# Fitting an antibody to AF_0905

The starting design is an antibody Fv, a pair of heavy-chain and light-chain variable domains, modelled against the UPF0292 protein AF_0905 from Archaeoglobus fulgidus. Every structure and binding outcome here comes from computation, not experiment.

Target sequence: MEDYKPFFEAIDELKEKSENGWVVVVEGKKDVRSLRAIGVSGEIVVFTGYASTADTLKDRKVIILTDSDAKGMEIEKGLVEALKTYGKIPDVEIKRKIFSNVRKEISKVEEISAFYEKISGIEL

Starting design: VH: EVQLVQSGAEVKKPGSSVKVSCKASGGTFSDYAISWVRQAPGQGLEWMGRIIPIFGDANYAQKFQGRVTITADESTSTAYMELSSLRSEDTAVYYCARESYYRDSGYYFDYWGQGTLVTVSS VL: NFMLTQPHSVSESPGKTVTISCTRSSGSIADNYVKWYQQRPGSAPTTVIYEDNQRPSGVPDRFSGSIDSSSNSASLTISGLKTEDEADYYCQSYDSSTYHWVFGGGTKLTVL

Here is the predicted structure of the unmutated complex.
Amino acid sequence: MEDYKPFFEAIDELKEKSENGWVVVVEGKKDVRSLRAIGVSGEIVVFTGYASTADTLKDRKVIILTDSDAKGMEIEKGLVEALKTYGKIPDVEIKRKIFSNVRKEISKVEEISAFYEKISGIEL
Amino acid sequence: EVQLVQSGAEVKKPGSSVKVSCKASGGTFSDYAISWVRQAPGQGLEWMGRIIPIFGDANYAQKFQGRVTITADESTSTAYMELSSLRSEDTAVYYCARESYYRDSGYYFDYWGQGTLVTVSS
Amino acid sequence: NFMLTQPHSVSESPGKTVTISCTRSSGSIADNYVKWYQQRPGSAPTTVIYEDNQRPSGVPDRFSGSIDSSSNSASLTISGLKTEDEADYYCQSYDSSTYHWVFGGGTKLTVL
């Protein structure tokens, strides 16, 4: 049996930061729906481009939660660079914590809610 | 409304270099990646590499590593592809293409330049 | 490092349906989204399918895409063929191991 405690702790950290004004950046609407289903209640912004997204977020606390695959890592890297020009350092560690112990099972943010329901037994 | 306009056709000798430009208009240049794709006569599309202008790093297909340099100038909304040590097999149409991200749609090349014919002959 | 294999050519009559395959040589076709491009002679390519089965605005619904994990392939299906559909078609996917785009070899569609 896999120990999913770190996954749940990372989800709890995500939810707490979201409640405390951190804006979560995702790749698409399916990701938004997945995060809402697990109780992420704060602002979620869908990535629309590096410069435009960074300009929207330049005065905000930011969590980058793109997919744990090559394309998601490219978006993360580029958005970190774009936010750097405004002196902002986004949180990229919550994504690492979420996927580090479950990467063999899921790699996309849109998969989180179904996986959460599966391993917790909680209907969402 | 979005357009990618490339520099004109070129005739080059083997061993020389070519630099093709791709000027973007009608969008926010720093929002996207720009890829370069070539097509030899009668052949298929071949991806060469890409750049994300906001941070200036480029990735290159292994086949072109060491011969291709892709750069971008945000102030002029222009990407460049330079291919060195030209050979006759480098004769092709060279395209730039914008990699767009659409909400819930993913990534694809949504706009292509008109193509630039580069002919390498002695 | 994988390849995408397409038939070299296909042909069919106007009004009929054609399917163009795109088979991935290693790794799973489902690992990355597949895109399809149309290229008419003398023109730059344009997108007809992205995210396996989505159409950009302006692409008719007679163009459809699908994934078949058992044959490790993607397919572009064009129903109600019109003479204007005569073109070259390319599939494309992302190679996560190299962070590179990969094109299929292309398929010439002839509408007889």

Residues are numbered sequentially along each chain, not by an antibody scheme. Heavy-chain Asp31 hydrogen-bonds to the target's Tyr50, Ala51 and Ser52, while CDR-H2 lies across target Tyr50 and the helix bearing Glu74, Lys77 and Glu81. CDR-H3 reaches target Gly28, Lys29 and Phe47, and the light chain meets the helix around target Ala70 and Lys71.

## CDR-L1 and CDR-H3

Trial 1 puts serine in place of light-chain Asp31 and glutamine in place of light-chain Lys35. Neither original residue has a steady target contact. With the starting design as the baseline, the pair keeps predicted affinity about level and is not retained. No reliable pose emerges to explain the result.

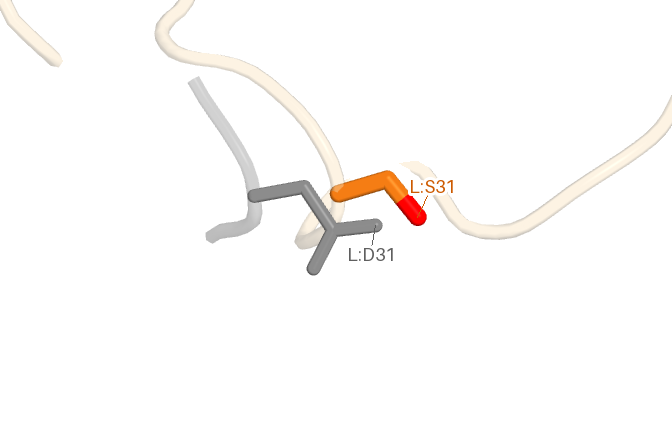
Serine in place of light-chain Asp31, with the old side chain gray and the new one orange; target residues, blue in close-ups, are too distant to appear. The close-ups each come from a single predicted structure, whose polar contacts are dashed; the text follows the consensus of the predictions, so the two can differ.

Trial 2 puts glycine, histidine and serine in place of heavy-chain Ser100, Arg103 and Asp104. Only Asp104 steadily touches the target, resting on Gly28 and Lys29 and hydrogen-bonding to the latter's backbone. Predicted affinity turns out lower than for the starting design. The new pose is uncertain, but losing the aspartate's hydrogen bond may contribute.

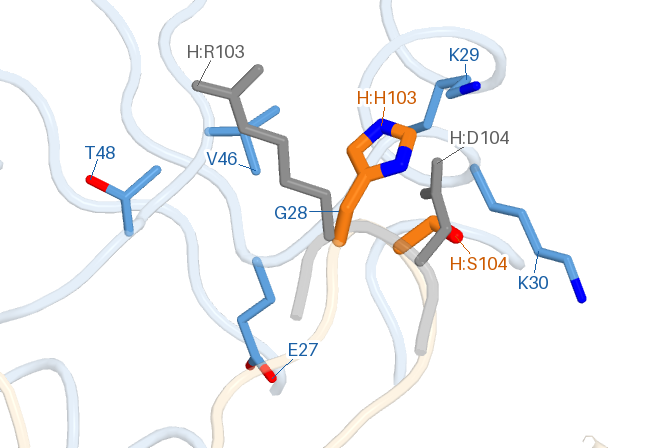
Histidine and serine in place of heavy-chain Arg103 and Asp104, near target Gly28, Lys29 and Val46.

Trial 3 again puts serine in place of heavy-chain Asp104, now with aspartate and arginine in place of its neighbors Arg103 and Ser105, which lack steady contacts. Judged against the starting design, the modelled hold is looser. There is no dependable pose, though the mutation shared with trial 2 casts suspicion on removing Asp104.

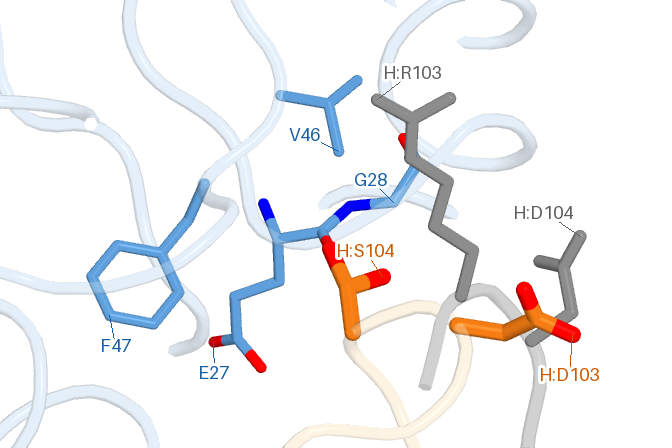
Aspartate and serine in place of heavy-chain Arg103 and Asp104, near target Glu27, Gly28 and Phe47, with the old binder overlaid on the new pose.

## CDR-H2 and the CDR3 loops

Trial 4 puts tyrosine in place of heavy-chain Phe55, which lies against target Lys77 and Glu81. Once this mutation is made, the predicted interaction is greatly strengthened, making this the best design so far.

The ring keeps the same partners. Elsewhere, light-chain Tyr99 gains contact with target Lys71 and Glu74, while Lys71 loses both an unfavorable approach to heavy-chain Arg50 and a salt bridge with heavy-chain Glu99. A hydroxyl plausibly suits the ring's charged surroundings, although its direct contacts do not explain so large a gain.

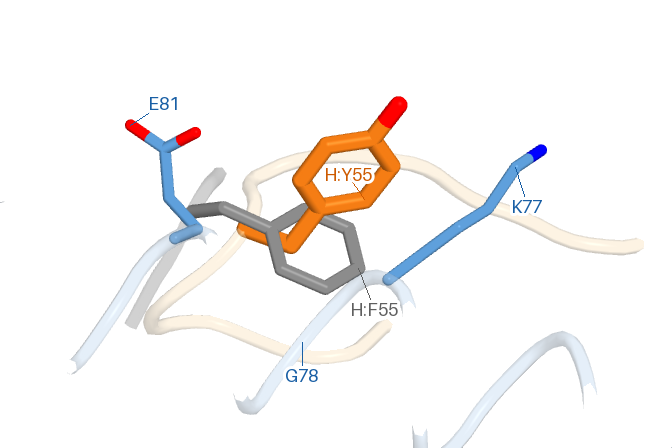
Tyrosine in place of heavy-chain Phe55, beside target Lys77, Gly78 and Glu81.

Trial 5 puts glycine and serine in place of heavy-chain Ser100 and Arg103, and leucine in place of light-chain Thr98. Ser100 has no steady contact, Arg103 sits near the target's similarly charged Lys29, and Thr98 grazes target Ala70. Built from the best design so far, this variant is predicted to be much the weaker binder. Its pose is unresolved. Glycine may make CDR-H3 too flexible, but its effect is not isolated.

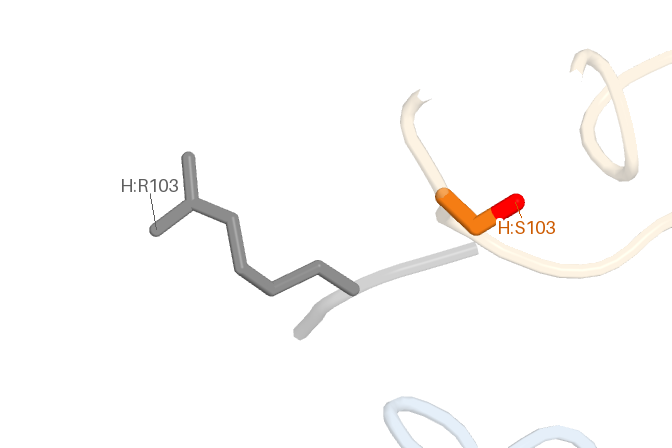
Serine in place of heavy-chain Arg103, with the old binder overlaid on the new pose and no target residue in range.

Trial 6 puts arginine in place of heavy-chain Ser105, which has no steady partner on the target. Relative to the best design so far, this makes the computed interaction neither clearly stronger nor weaker, so serine stays. Nearby heavy-chain Tyr107 gains hydrogen bonding to target Glu27, but the arginine itself finds no partner, which may be why little changes.

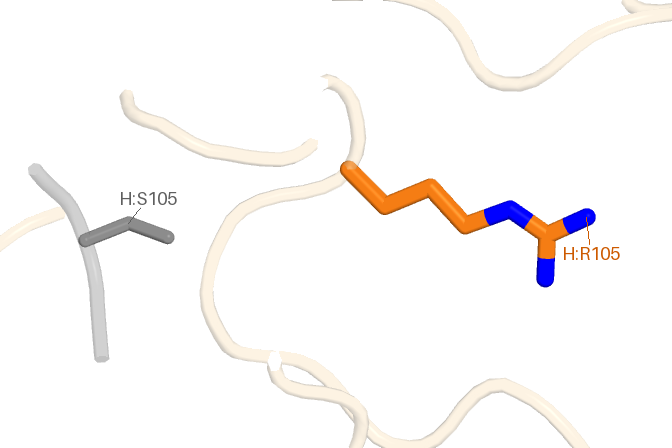
Arginine in place of heavy-chain Ser105, with the old binder overlaid on the new pose and no target residue in range.

Trial 7 puts phenylalanine, glycine and threonine in place of heavy-chain Tyr55, Asp104 and Ser105. Tyr55 rests on target Lys77 and Glu81, Asp104 touches target Gly28 and bonds to the Lys29 backbone, and Ser105 is unengaged. Against the best design so far, the combination sharply lowers predicted affinity. No trustworthy pose results, but undoing trial 4 probably explains part of the drop.

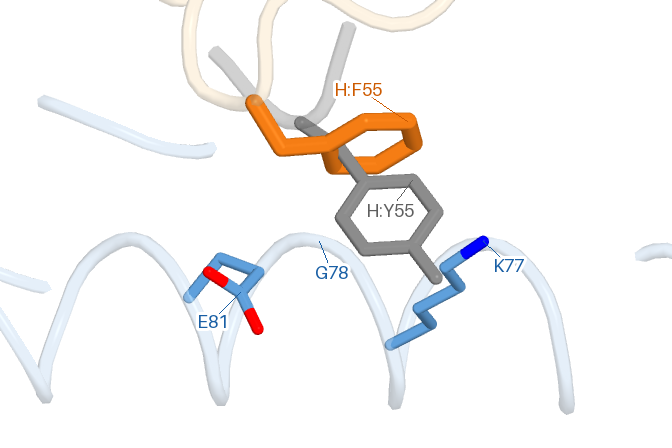
Phenylalanine in place of heavy-chain Tyr55, beside target Lys77, Gly78 and Glu81.

Trial 8 changes the same contact residues, with phenylalanine in place of heavy-chain Tyr55 and glutamate in place of Asp104, plus valine in place of the unengaged heavy-chain Tyr102. Predicted affinity turns out lower than for the best design so far. Phenylalanine still lies along the helix, and glutamate preserves the hydrogen bond to target Lys29, which may cushion the loss of Tyr55.

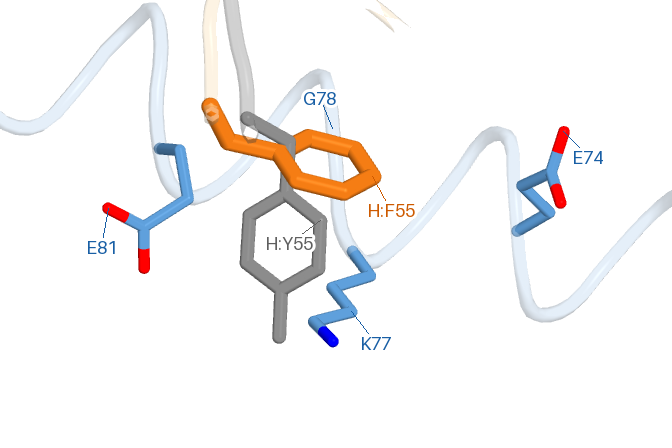
Phenylalanine in place of heavy-chain Tyr55, among target Glu74, Lys77, Gly78 and Glu81.

Trial 9 pairs phenylalanine in place of heavy-chain Tyr55, on the helix, with proline in place of heavy-chain Asp104, beside target Gly28 and Lys29. Judged against the best design so far, the modelled hold is far looser. The pose is uncertain, but proline's side chain cannot supply the aspartate's hydrogen bond, which may compound the cost of phenylalanine.

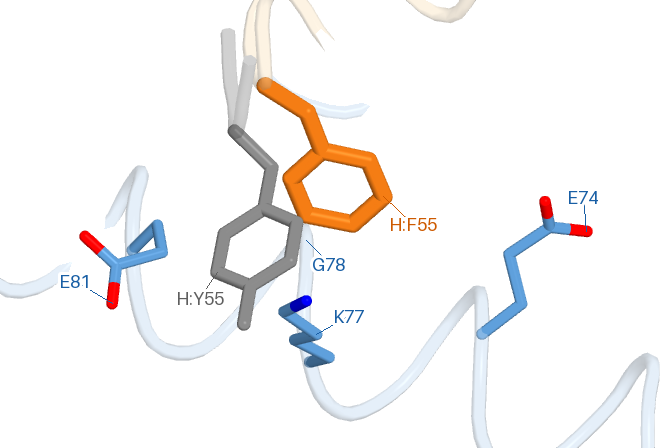
Phenylalanine in place of heavy-chain Tyr55, with target Glu74, Lys77, Gly78 and Glu81 alongside.

## Around target Tyr50 and Lys71

Trial 10 puts histidine and arginine in place of heavy-chain Ala33 and Ser105, and aspartate and glycine in place of light-chain Asn32 and His100. None of the old residues steadily contacts the target. Once these mutations are made, the predicted interaction is strengthened, and all four join Tyr55 in the best design so far.

Heavy-chain His33 presses against target Tyr50 and hydrogen-bonds to it, while light-chain Asp32 forms a salt bridge with target Lys71. The new arginine only brushes that lysine, and the glycine has no steady contact. Histidine's longer reach and aspartate's complementary charge are the likeliest contributors, though neither is tested alone.

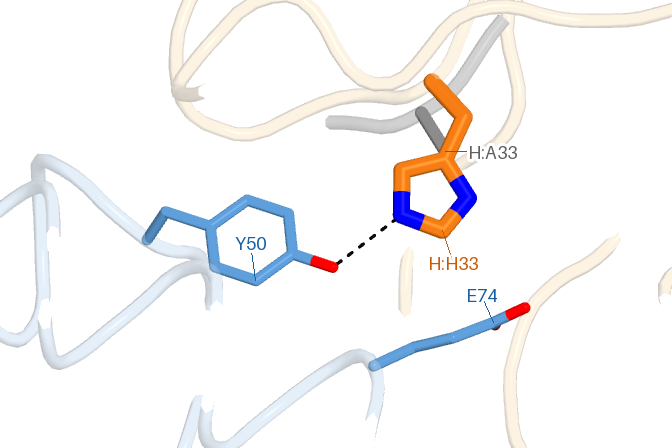
Histidine in place of heavy-chain Ala33, near target Tyr50 and Glu74.

Trial 11 puts tryptophan in place of both heavy-chain His33 and Ile54, and lysine in place of heavy-chain Arg103. His33 bonds to target Tyr50, Ile54 touches target Tyr50, Gly78 and Ala82, and Arg103 lies against target Lys29. Built from the best design so far, the variant is expected to bind far more weakly. With no settled pose, crowding by two bulky rings is only a plausible explanation.

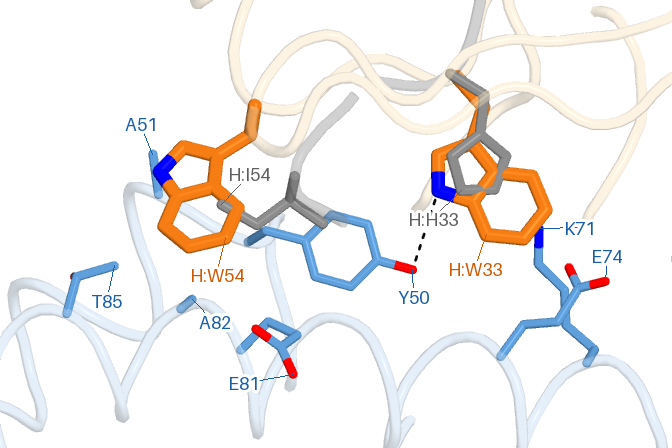
Tryptophans in place of heavy-chain His33 and Ile54, near target Tyr50, Glu74 and Ala82.

Trial 12 puts tryptophan in place of heavy-chain Tyr107, which now touches and hydrogen-bonds to target Tyr50. Relative to the best design so far, this makes the predicted interaction stronger, and the mutation is kept.

Tryptophan gives up the hydrogen bond but spans target Phe47 and Tyr50, suggesting that this aromatic patch rewards a broader ring. Heavy-chain Asp104 also gains a bond to the backbone of target Lys30, while light-chain Tyr94 loses its bond to target Glu74.

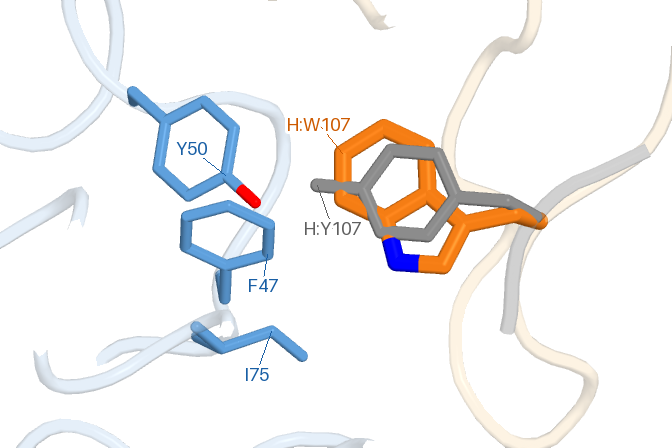
Tryptophan in place of heavy-chain Tyr107, beside target Phe47, Tyr50 and Ile75.

Trial 13 puts methionine in place of heavy-chain Ser30, which skims target Tyr50 and Ala51. With the best design so far as the baseline, predicted affinity stays about level, and serine remains. Contacts shift elsewhere, but methionine meets the same residues just as lightly, suggesting a peripheral position.

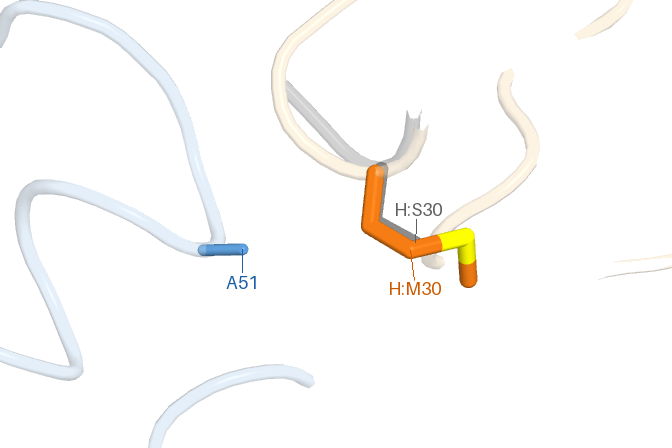
Methionine in place of heavy-chain Ser30, near target Ala51.

Trial 14 puts leucine in place of heavy-chain Ile52, which sits against target Tyr50 and Glu74. Computed affinity turns out lower than for the best design so far. Leucine keeps the Tyr50 contact but loses Glu74, and heavy-chain Ile54 and Tyr55 both lose touch with target Gly78. Moving the side chain's branch point apparently disturbs how CDR-H2 fits the helix.

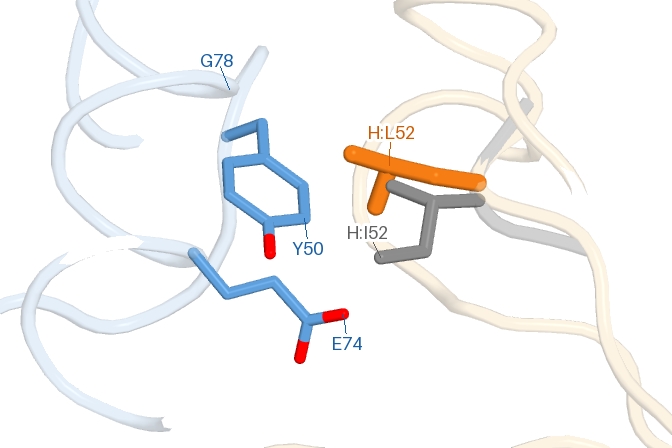
Leucine in place of heavy-chain Ile52, near target Tyr50, Glu74 and Gly78.

## The whole interface

The best design overall comes from trial 12 and is predicted to bind far better than the start. It carries heavy-chain His33, Tyr55, Arg105 and Trp107, with light-chain Asp32 and Gly100.

Final design: VH: EVQLVQSGAEVKKPGSSVKVSCKASGGTFSDYHISWVRQAPGQGLEWMGRIIPIYGDANYAQKFQGRVTITADESTSTAYMELSSLRSEDTAVYYCARESYYRDRGWYFDYWGQGTLVTVSS VL: NFMLTQPHSVSESPGKTVTISCTRSSGSIADDYVKWYQQRPGSAPTTVIYEDNQRPSGVPDRFSGSIDSSSNSASLTISGLKTEDEADYYCQSYDSSTYGWVFGGGTKLTVL

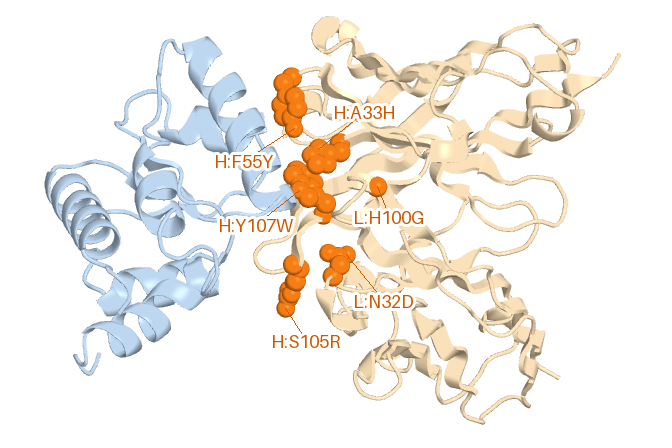
The final complex, with the target pale blue, the binder pale orange and the mutated side chains as orange spheres.

The predictions most clearly favor three heavy-chain choices, each tested alone: tyrosine at 55 against target Lys77 and Glu81, tryptophan at 107 across target Phe47 and Tyr50, and isoleucine at 52 against target Tyr50 and Glu74. Combined mutations also support heavy-chain histidine at 33 beside target Tyr50, heavy-chain aspartate at 104 for the target's Lys29 backbone, and light-chain aspartate at 32 opposite target Lys71. Heavy-chain Asp31 and Arg50, never varied, supply hydrogen bonds around target Ser52 and a salt bridge to target Glu74.

On the heavy chain, the predictions argue against phenylalanine at 55, leucine at 52 and, less certainly, paired tryptophans at 33 and 54. Every combination that replaces heavy-chain Arg103 or Asp104 also fares worse, though neither is changed alone. What they favor overall is close aromatic and branched packing around target Tyr50, bordered by polar groups that meet the target's backbone and charged side chains.